Scientist: The target is thymidylate kinase from Bifidobacteriaceae: MSPGSAGDMGSLGRQPAQPEYPGYFISFEGVDGVGKSTQVRRLERYLGSAGYDVLVTREPGGTAIGEQIRGILLHGEDESPRTEALLYAASRAQHVAQKIRPALDDGCMVISDRYIDSSLAYQAGGRKLALEDVRSINAWATGDLWPVRTYLLDMSFEDSKKRLSGEPDRLESSGSGFFERTRRAFLSLAEDEPDRFMVVDASMPADIVWEVIQADIDALLGGSVTGKNALKGDAQVETGRDGAGR

The starting minibinder is: MARYESPEALRADPELRRYKAGYGSGRNILVIPAELADRIDEDLAALYPRGRRRRRSDGSVVVQYTRA

Predicted starting complex, target first:
Amino acid sequence: MSPGSAGDMGSLGRQPAQPEYPGYFISFEGVDGVGKSTQVRRLERYLGSAGYDVLVTREPGGTAIGEQIRGILLHGEDESPRTEALLYAASRAQHVAQKIRPALDDGCMVISDRYIDSSLAYQAGGRKLALEDVRSINAWATGDLWPVRTYLLDMSFEDSKKRLSGEPDRLESSGSGFFERTRRAFLSLAEDEPDRFMVVDASMPADIVWEVIQADIDALLGGSVTGKNALKGDAQVETGRDGAGR
Amino acid sequence: MARYESPEALRADPELRRYKAGYGSGRNILVIPAELADRIDEDLAALYPRGRRRRRSDGSVVVQYTRA
């Protein structure tokens, strides 16, 4: 139950106001081992075949500075939770300024593997920092830029362990308590913003997970008036232009 | 054989609830395995318009429905 949901009549959920942009900003969220990269690649191919210009990126990283920051974060150095949160936000600030915002302004479909919700879930939920502090840092770092849709791939710790039987990353090695707090934090974020989040049961086969994402992205794009290609909208203009107005 | 008089009755069936594969944006998404989808094909067609259901190549059926 979200403490901020009562009395908010002007918007769906807790999304801050943000400037319009011609592109679409999509993020994928969830703990490691839930199959995010597979679904990101499927979505990229799907949207590309439908005629969209698609930019796939990831956080932390995505820029030269961001990749250096990613290296610091992955070393497992003894860093405070506040330092960790600031490093993720710094990587994100560069990522938005150099890569995400320019692509959105150009009308691209941007797909980011992780974004602000990762910081809220891992640093506030998992590391127990105050949610408002982590949100405030990231709002400032990004100029309050948010995705129009976030796919949260959700599964239990036990199911995620089965999929990661090779190389756990630094966050996964923090134990089951950290994992479950982070997972619950993701779910709580989705409850607070039900129009931005689509929660997907990632314990299901990858093809089923994809069907959920495809059904949702079709619904999201089918309502667009911006002139982006919907699958049905392109089929009737294949005959080209002959000057007769066809 | 018709088993459900309304979309609400279909969604309340515990056998079908287990196939809820996602939710958000005011919608729920079920992915119903082929064998079950075939058994309730008439109910699916009667209760969900074509834009709200799609049969996959493996025979399973994806259904989207709005929360009330």

Colleague: The structures and binding effects here, however plausible, are all computed rather than measured.

Scientist: Suppose someone swaps A21E into the binder. Is that an upgrade for binding?

Colleague: No, a large predicted downgrade. Ala21, in the binder's first strand, makes a backbone hydrogen bond with target Asp201 and rests against target Met204. The variant has no reliable modelled placement, so I can only infer that a longer, negative side chain fits poorly beside an aspartate and a methionine.

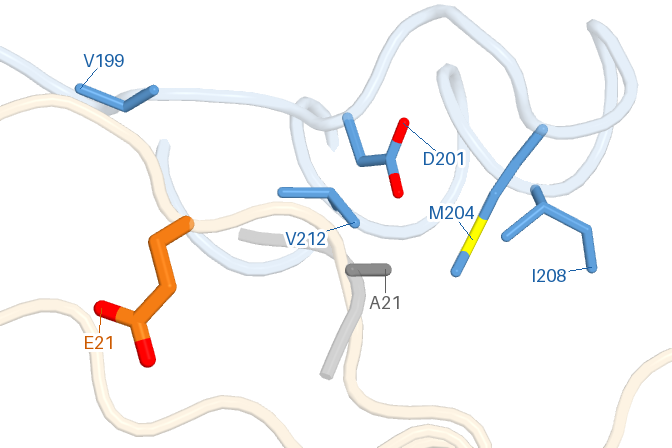
A21E overlaid on the earlier pose, with the old side chain gray, the new one orange, and target residues including Asp201 and Met204 blue. Each close-up shows one of several predicted models, with close polar atoms joined by dashes; only those that persist from model to model count as bonds in the text.

Scientist: Does I29A leave binding intact?

Colleague: No, it severely impairs predicted binding. Ile29, in the binder's second strand, lies against target Met198 and Val212. With alanine, no convincing complex emerges, probably because a methyl group cannot cover that hydrophobic patch.

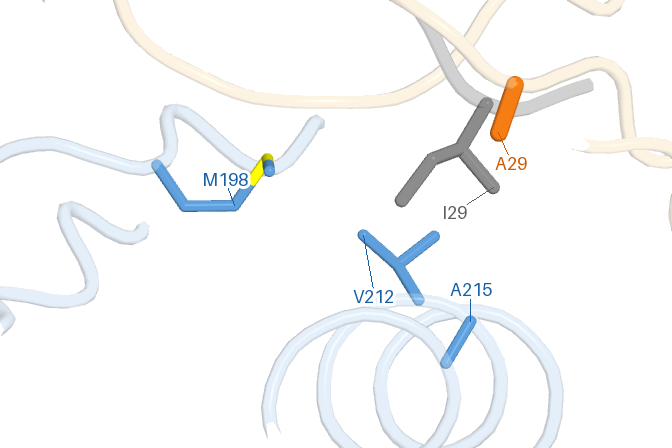
I29A overlaid on the earlier pose, with target Met198, Val212 and Ala215.

Scientist: Does Y19N/I29K reduce the binder's affinity for the target?

Colleague: Yes, predicted affinity decreases, and the binding arrangement becomes uncertain. Tyr19, in the binder's second helix, only grazes target Met204. I suspect the lysine, which brings a charge to the hydrophobic patch that Ile29 covers, but the two mutations are not separated.

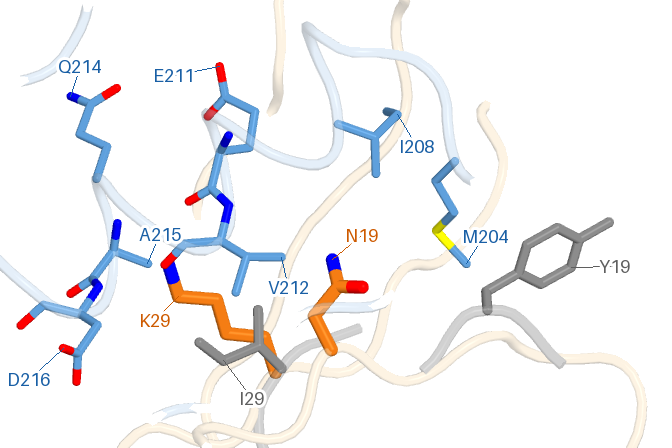
Y19N/I29K overlaid on the earlier pose, with target Met204, Ile208 and Val212.

Scientist: Would Y23E/R54M be an upgrade?

Colleague: No, a steep computed downgrade, with no dependable pose. Binder Tyr23, in the first strand, pairs its backbone with target Val199 and also leans on that residue. Binder Arg54, in the third strand, forms a salt bridge with target Glu211. The variant gives up both the aromatic ring and the positive charge, and either loss could matter.

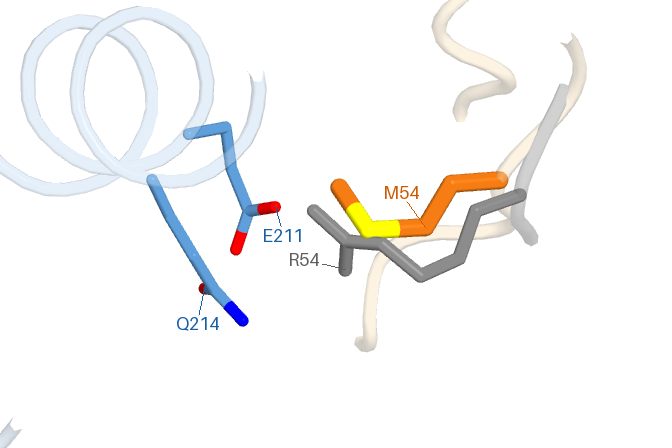
R54M, from Y23E/R54M, overlaid on the earlier pose with target Glu211 and Gln214.

Scientist: Does binding survive Y23Q on its own?

Colleague: No, predicted binding is badly impaired, and the binder finds no clear seat. Glutamine could in principle make the same backbone hydrogen bond with target Val199, which suggests that the tyrosine side chain itself matters, perhaps as a broad packing surface.

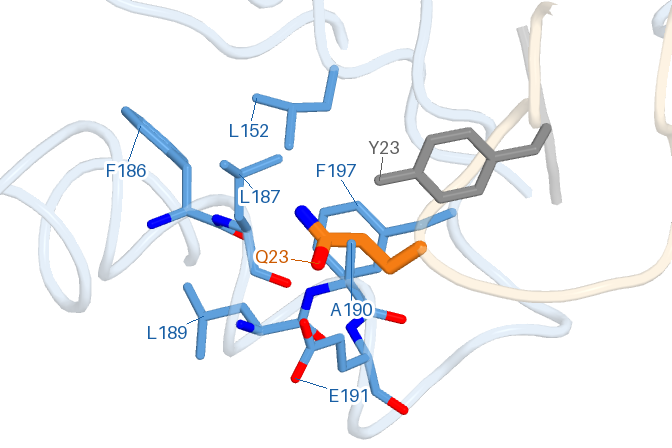
Y23Q overlaid on the earlier pose, with target Leu187, Ala190 and Phe197.

Scientist: Does S25M lower affinity?

Colleague: Yes, modelled affinity drops. Ser25, in a binder loop, hydrogen-bonds to target Arg149 and the backbone of target Asp195, while its own backbone bonds to that of target Pro194. Methionine's contacts cannot be assigned with confidence. The cause could be the missing hydroxyl or the added bulk.

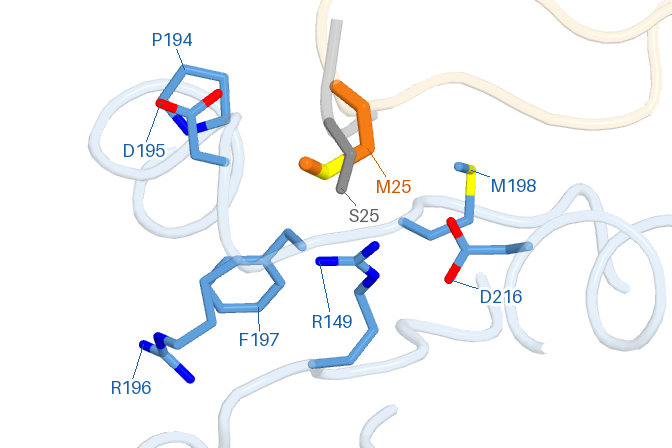
S25M with target Arg149, Pro194 and Asp195.

Scientist: Suppose R18W goes in. Is that a step up?

Colleague: No, a long step down in predicted binding, with no trustworthy placement. Arg18, in the binder's second helix, merely brushes target Met204, so the contacts don't explain a loss this large.

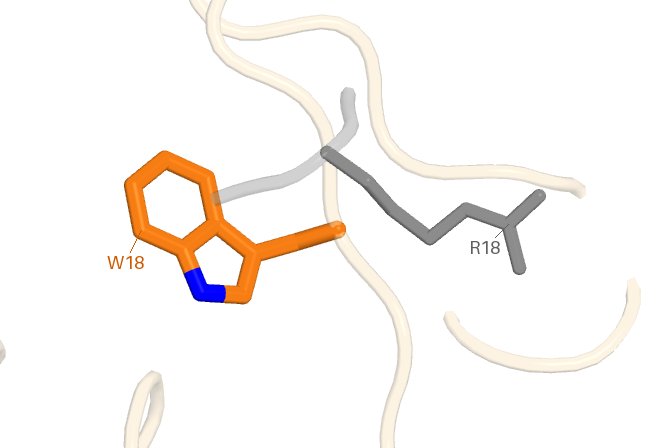
R18W overlaid on the earlier pose, with no target residue close enough to draw.

Scientist: Does G22Y preserve binding?

Colleague: No, it is expected to impair binding greatly. Gly22, in the binder's first strand, lightly contacts target Met198, Val199, Val200 and Val212. The variant's pose is unresolved. Glycine probably lets the strand approach closely enough for its neighbours to hydrogen-bond with the target backbone, leaving no room for a ring.

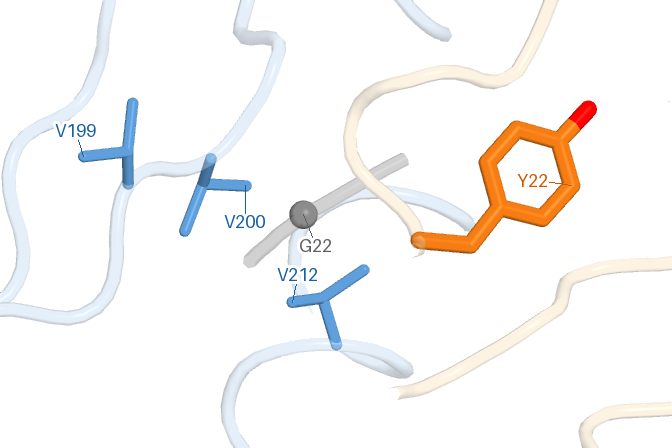
G22Y overlaid on the earlier pose, with target Val199, Val200 and Val212.

Scientist: Does A21G/I29L cost any affinity?

Colleague: Yes, computed affinity falls sharply, and no clear complex forms. Glycine removes the binder's methyl group near target Met204 and makes the strand more flexible. Leucine stays hydrophobic but branches differently from isoleucine, so it may fit target Met198 and Val212 less well. Either or both could be responsible.

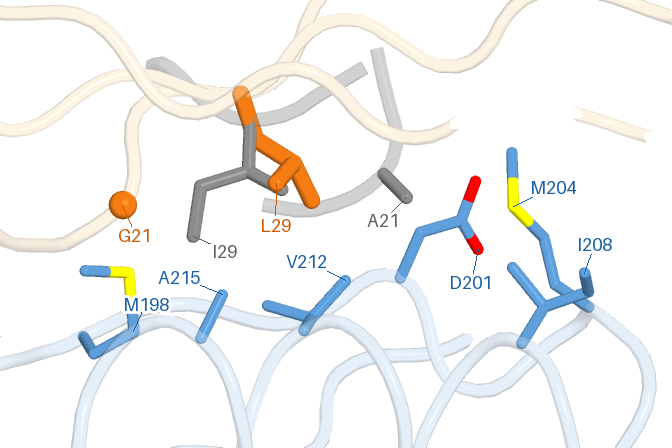
A21G/I29L overlaid on the earlier pose, with target Met198, Met204 and Val212.

Scientist: If someone puts in Y23G/Q64V, is that an upgrade?

Colleague: No, a major predicted downgrade, with the binder's position left uncertain. It loses the tyrosine beside target Val199, along with its fourth-strand Gln64, which rests on target Ala215. Losing the ring is a plausible cause given Y23Q, though the valine's share is unknown.

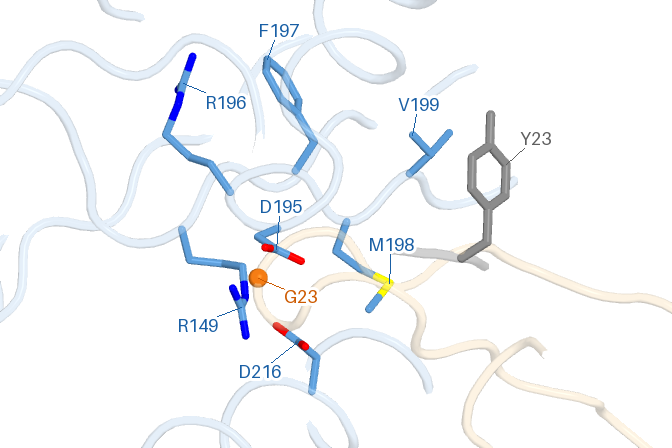
Y23G, from Y23G/Q64V, overlaid on the earlier pose with target Phe197, Met198 and Val199.

Scientist: Does Y23L leave binding intact?

Colleague: No, modelled binding suffers heavily, again without a reliable pose. Since leucine is nonpolar, hydrophobicity alone seems insufficient beside target Val199. The size or flat shape of tyrosine may be what counts.

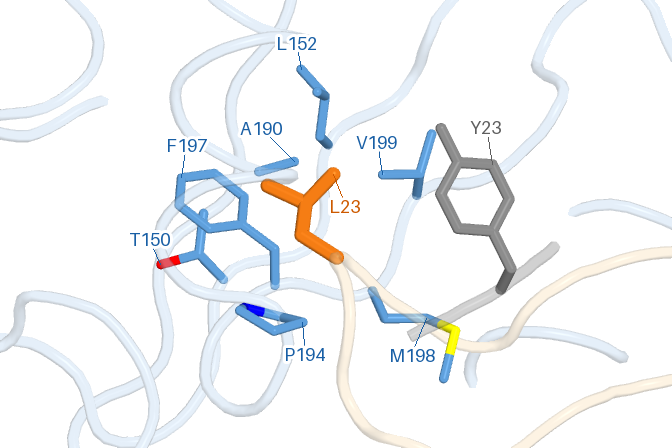
Y23L overlaid on the earlier pose, with target Leu152, Phe197 and Val199.

Scientist: Does A21L/G24M reduce affinity?

Colleague: Yes, predicted affinity plunges, and the new contacts are undefined. Both mutations enlarge small residues in the binder's first strand: Ala21 by target Met204, and Gly24, which skims target Pro194, Phe197 and Met198. Bulk at either position could prise that strand away from the target.

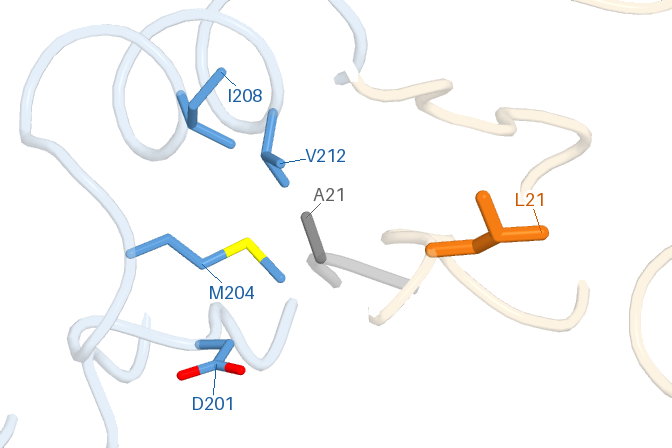
A21L, from A21L/G24M, overlaid on the earlier pose with target Asp201, Met204 and Ile208.

Scientist: Suppose someone swaps in S25A. Is that an upgrade?

Colleague: Yes, a predicted upgrade, and this variant replaces the start as the working design. Binder Ala25 keeps the backbone hydrogen bond with target Pro194 but loses the bonds to target Arg149 and Asp195. So the hydroxyl appears dispensable, and methionine's problem is more likely its size. Serine's hydrogen bonds may not repay the cost of shedding water, though the contacts alone don't account for the gain.

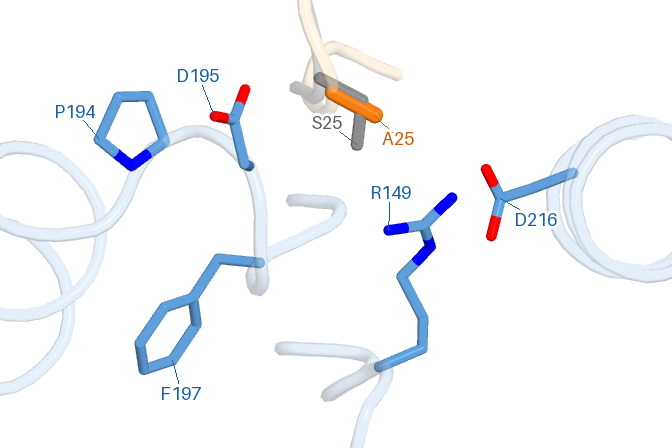
S25A with target Arg149, Pro194 and Asp195.

Scientist: Does adding V62Y leave binding intact?

Colleague: Yes, predicted binding is essentially untouched. In the working design, fourth-strand Val62 makes only glancing contact with target Glu211 and Ala215. Tyrosine settles against Ala215, but the pose shifts and binder Ala21 loses its packing on target Met204. Those changes may cancel, and the working design keeps valine.

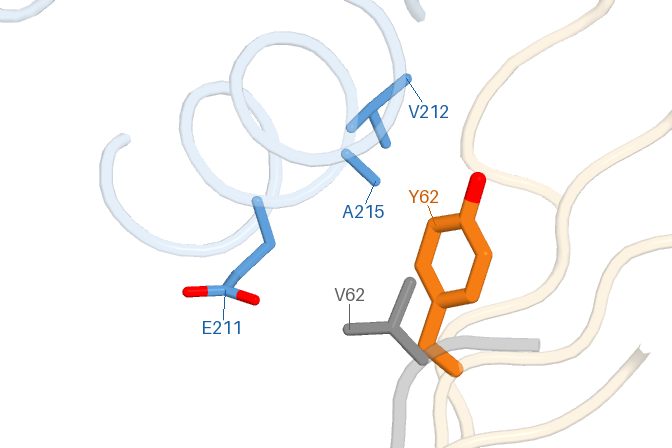
V62Y with target Glu211, Val212 and Ala215.

Scientist: Does R56H weaken affinity?

Colleague: No, computed affinity seems steady. Arg56, in the binder's third strand, lies against target Glu211 and forms a salt bridge with it. Histidine keeps the packing and offers a hydrogen bond in place of the bridge, so that charge pair looks nonessential. The working design is unchanged.

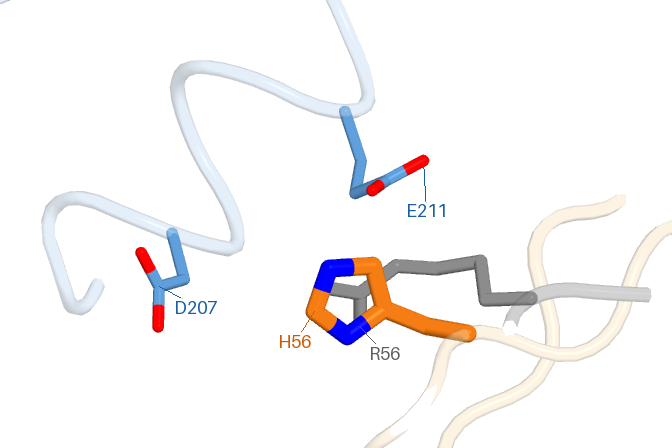
R56H with target Asp207 and Glu211.

Scientist: Would G24D/R56E be a step up?

Colleague: No, a big predicted step down, with no credible placement. Aspartate adds bulk and charge where binder Gly24 runs close to the target, while glutamate turns an attraction to target Glu211 into a likely repulsion. This variant cannot say which matters more.

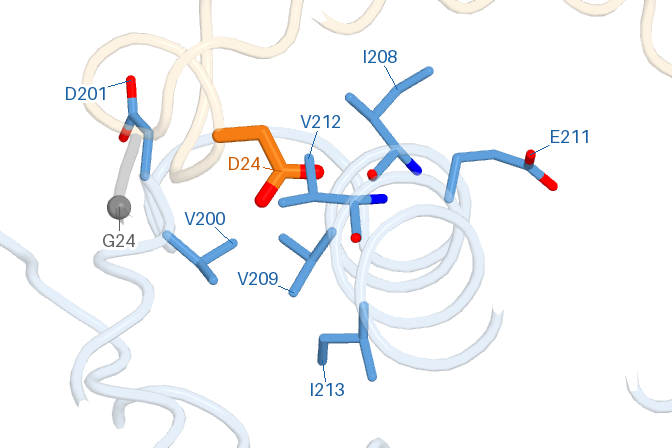
G24D, from G24D/R56E, overlaid on the earlier pose with target Val200, Ile208 and Val212.

Scientist: Does binding hold up with A45R/R56M?

Colleague: Yes, and it improves in the prediction, so both mutations join S25A in the working design. Binder Met56 still lies against target Glu211, without the salt bridge, and binder Gln64 gains a hydrogen bond to the backbone of target Ala215. Position 45, in the binder's third helix, has no consistent target contact as alanine or arginine. Methionine is the one at the interface, but neither mutation can take the credit alone.

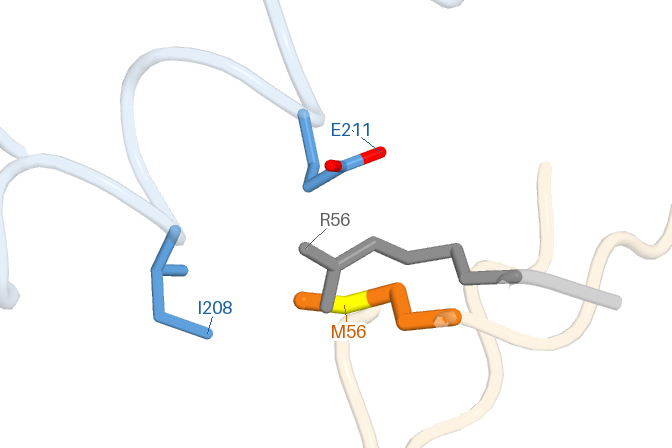
R56M, from A45R/R56M, with target Ile208 and Glu211.

Scientist: Does M56A reduce affinity?

Colleague: No, predicted affinity increases, and the working design takes the alanine. Binder Ala56 still touches target Glu211, and binder Val31, in the second strand, now packs there too. Binder Gln64 loses both its hydrogen bond and its packing with target Ala215. A smaller side chain may let the binder's sheet sit more snugly around Glu211 on the target helix.

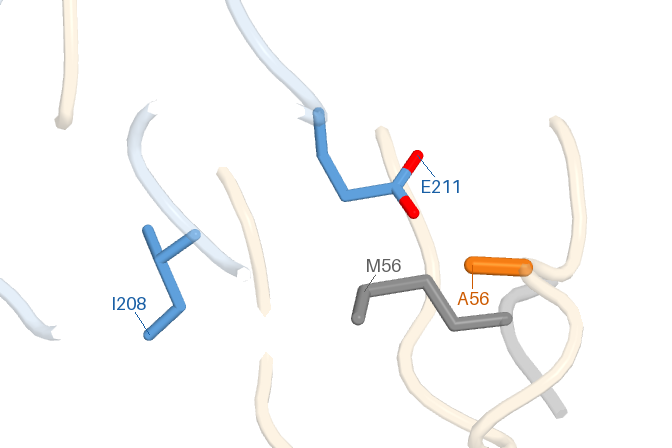
M56A with target Ile208 and Glu211.

Scientist: Which design ranks best overall?

Colleague: The one carrying S25A/A45R/R56A, which has a confidently modelled interface and is predicted to bind far better than the start: MARYESPEALRADPELRRYKAGYGAGRNILVIPAELADRIDEDLRALYPRGRRRRASDGSVVVQYTRA

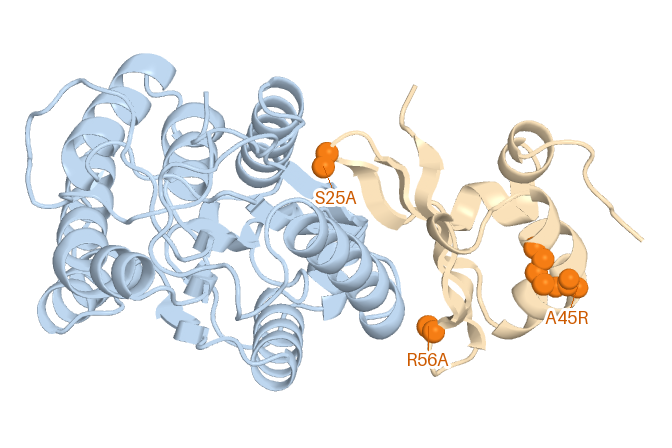
The whole final complex, with the target pale blue, the binder pale orange, and the side chains changed by S25A/A45R/R56A as orange spheres.

Scientist: So what does this target want from a binder?

Colleague: The predictions favor a binder strand that pairs backbone to backbone with the target, Ala21 with target Asp201 and Tyr23 with target Val199, followed by a loop whose Ala25 bonds to target Pro194. They favor tyrosine at 23, glycine at 22, and alanine at 21 and 25. Glycine at 24 also looks worth keeping, though it is only ever changed alongside another residue.

Next to that strand, they favor hydrophobic cover, with binder Ile29 on target Met198 and Val212, and binder Val31 on target Ile208 and Glu211. The best design retains salt bridges from binder Arg27 to target Asp216 and from binder Arg54 to target Glu211, though no variant isolates their value. Binder position 56 needs no charge and does best with alanine among the residues tried, while 62 accepts valine or tyrosine.

The predictions argue against adding bulk or negative charge at the small positions of the binder's pairing strand, lengthening the side chain at 25, replacing Tyr23, shrinking or charging Ile29, and putting tryptophan at 18. At 25 and 56, they favor a compact side chain even at the cost of a hydrogen bond or salt bridge.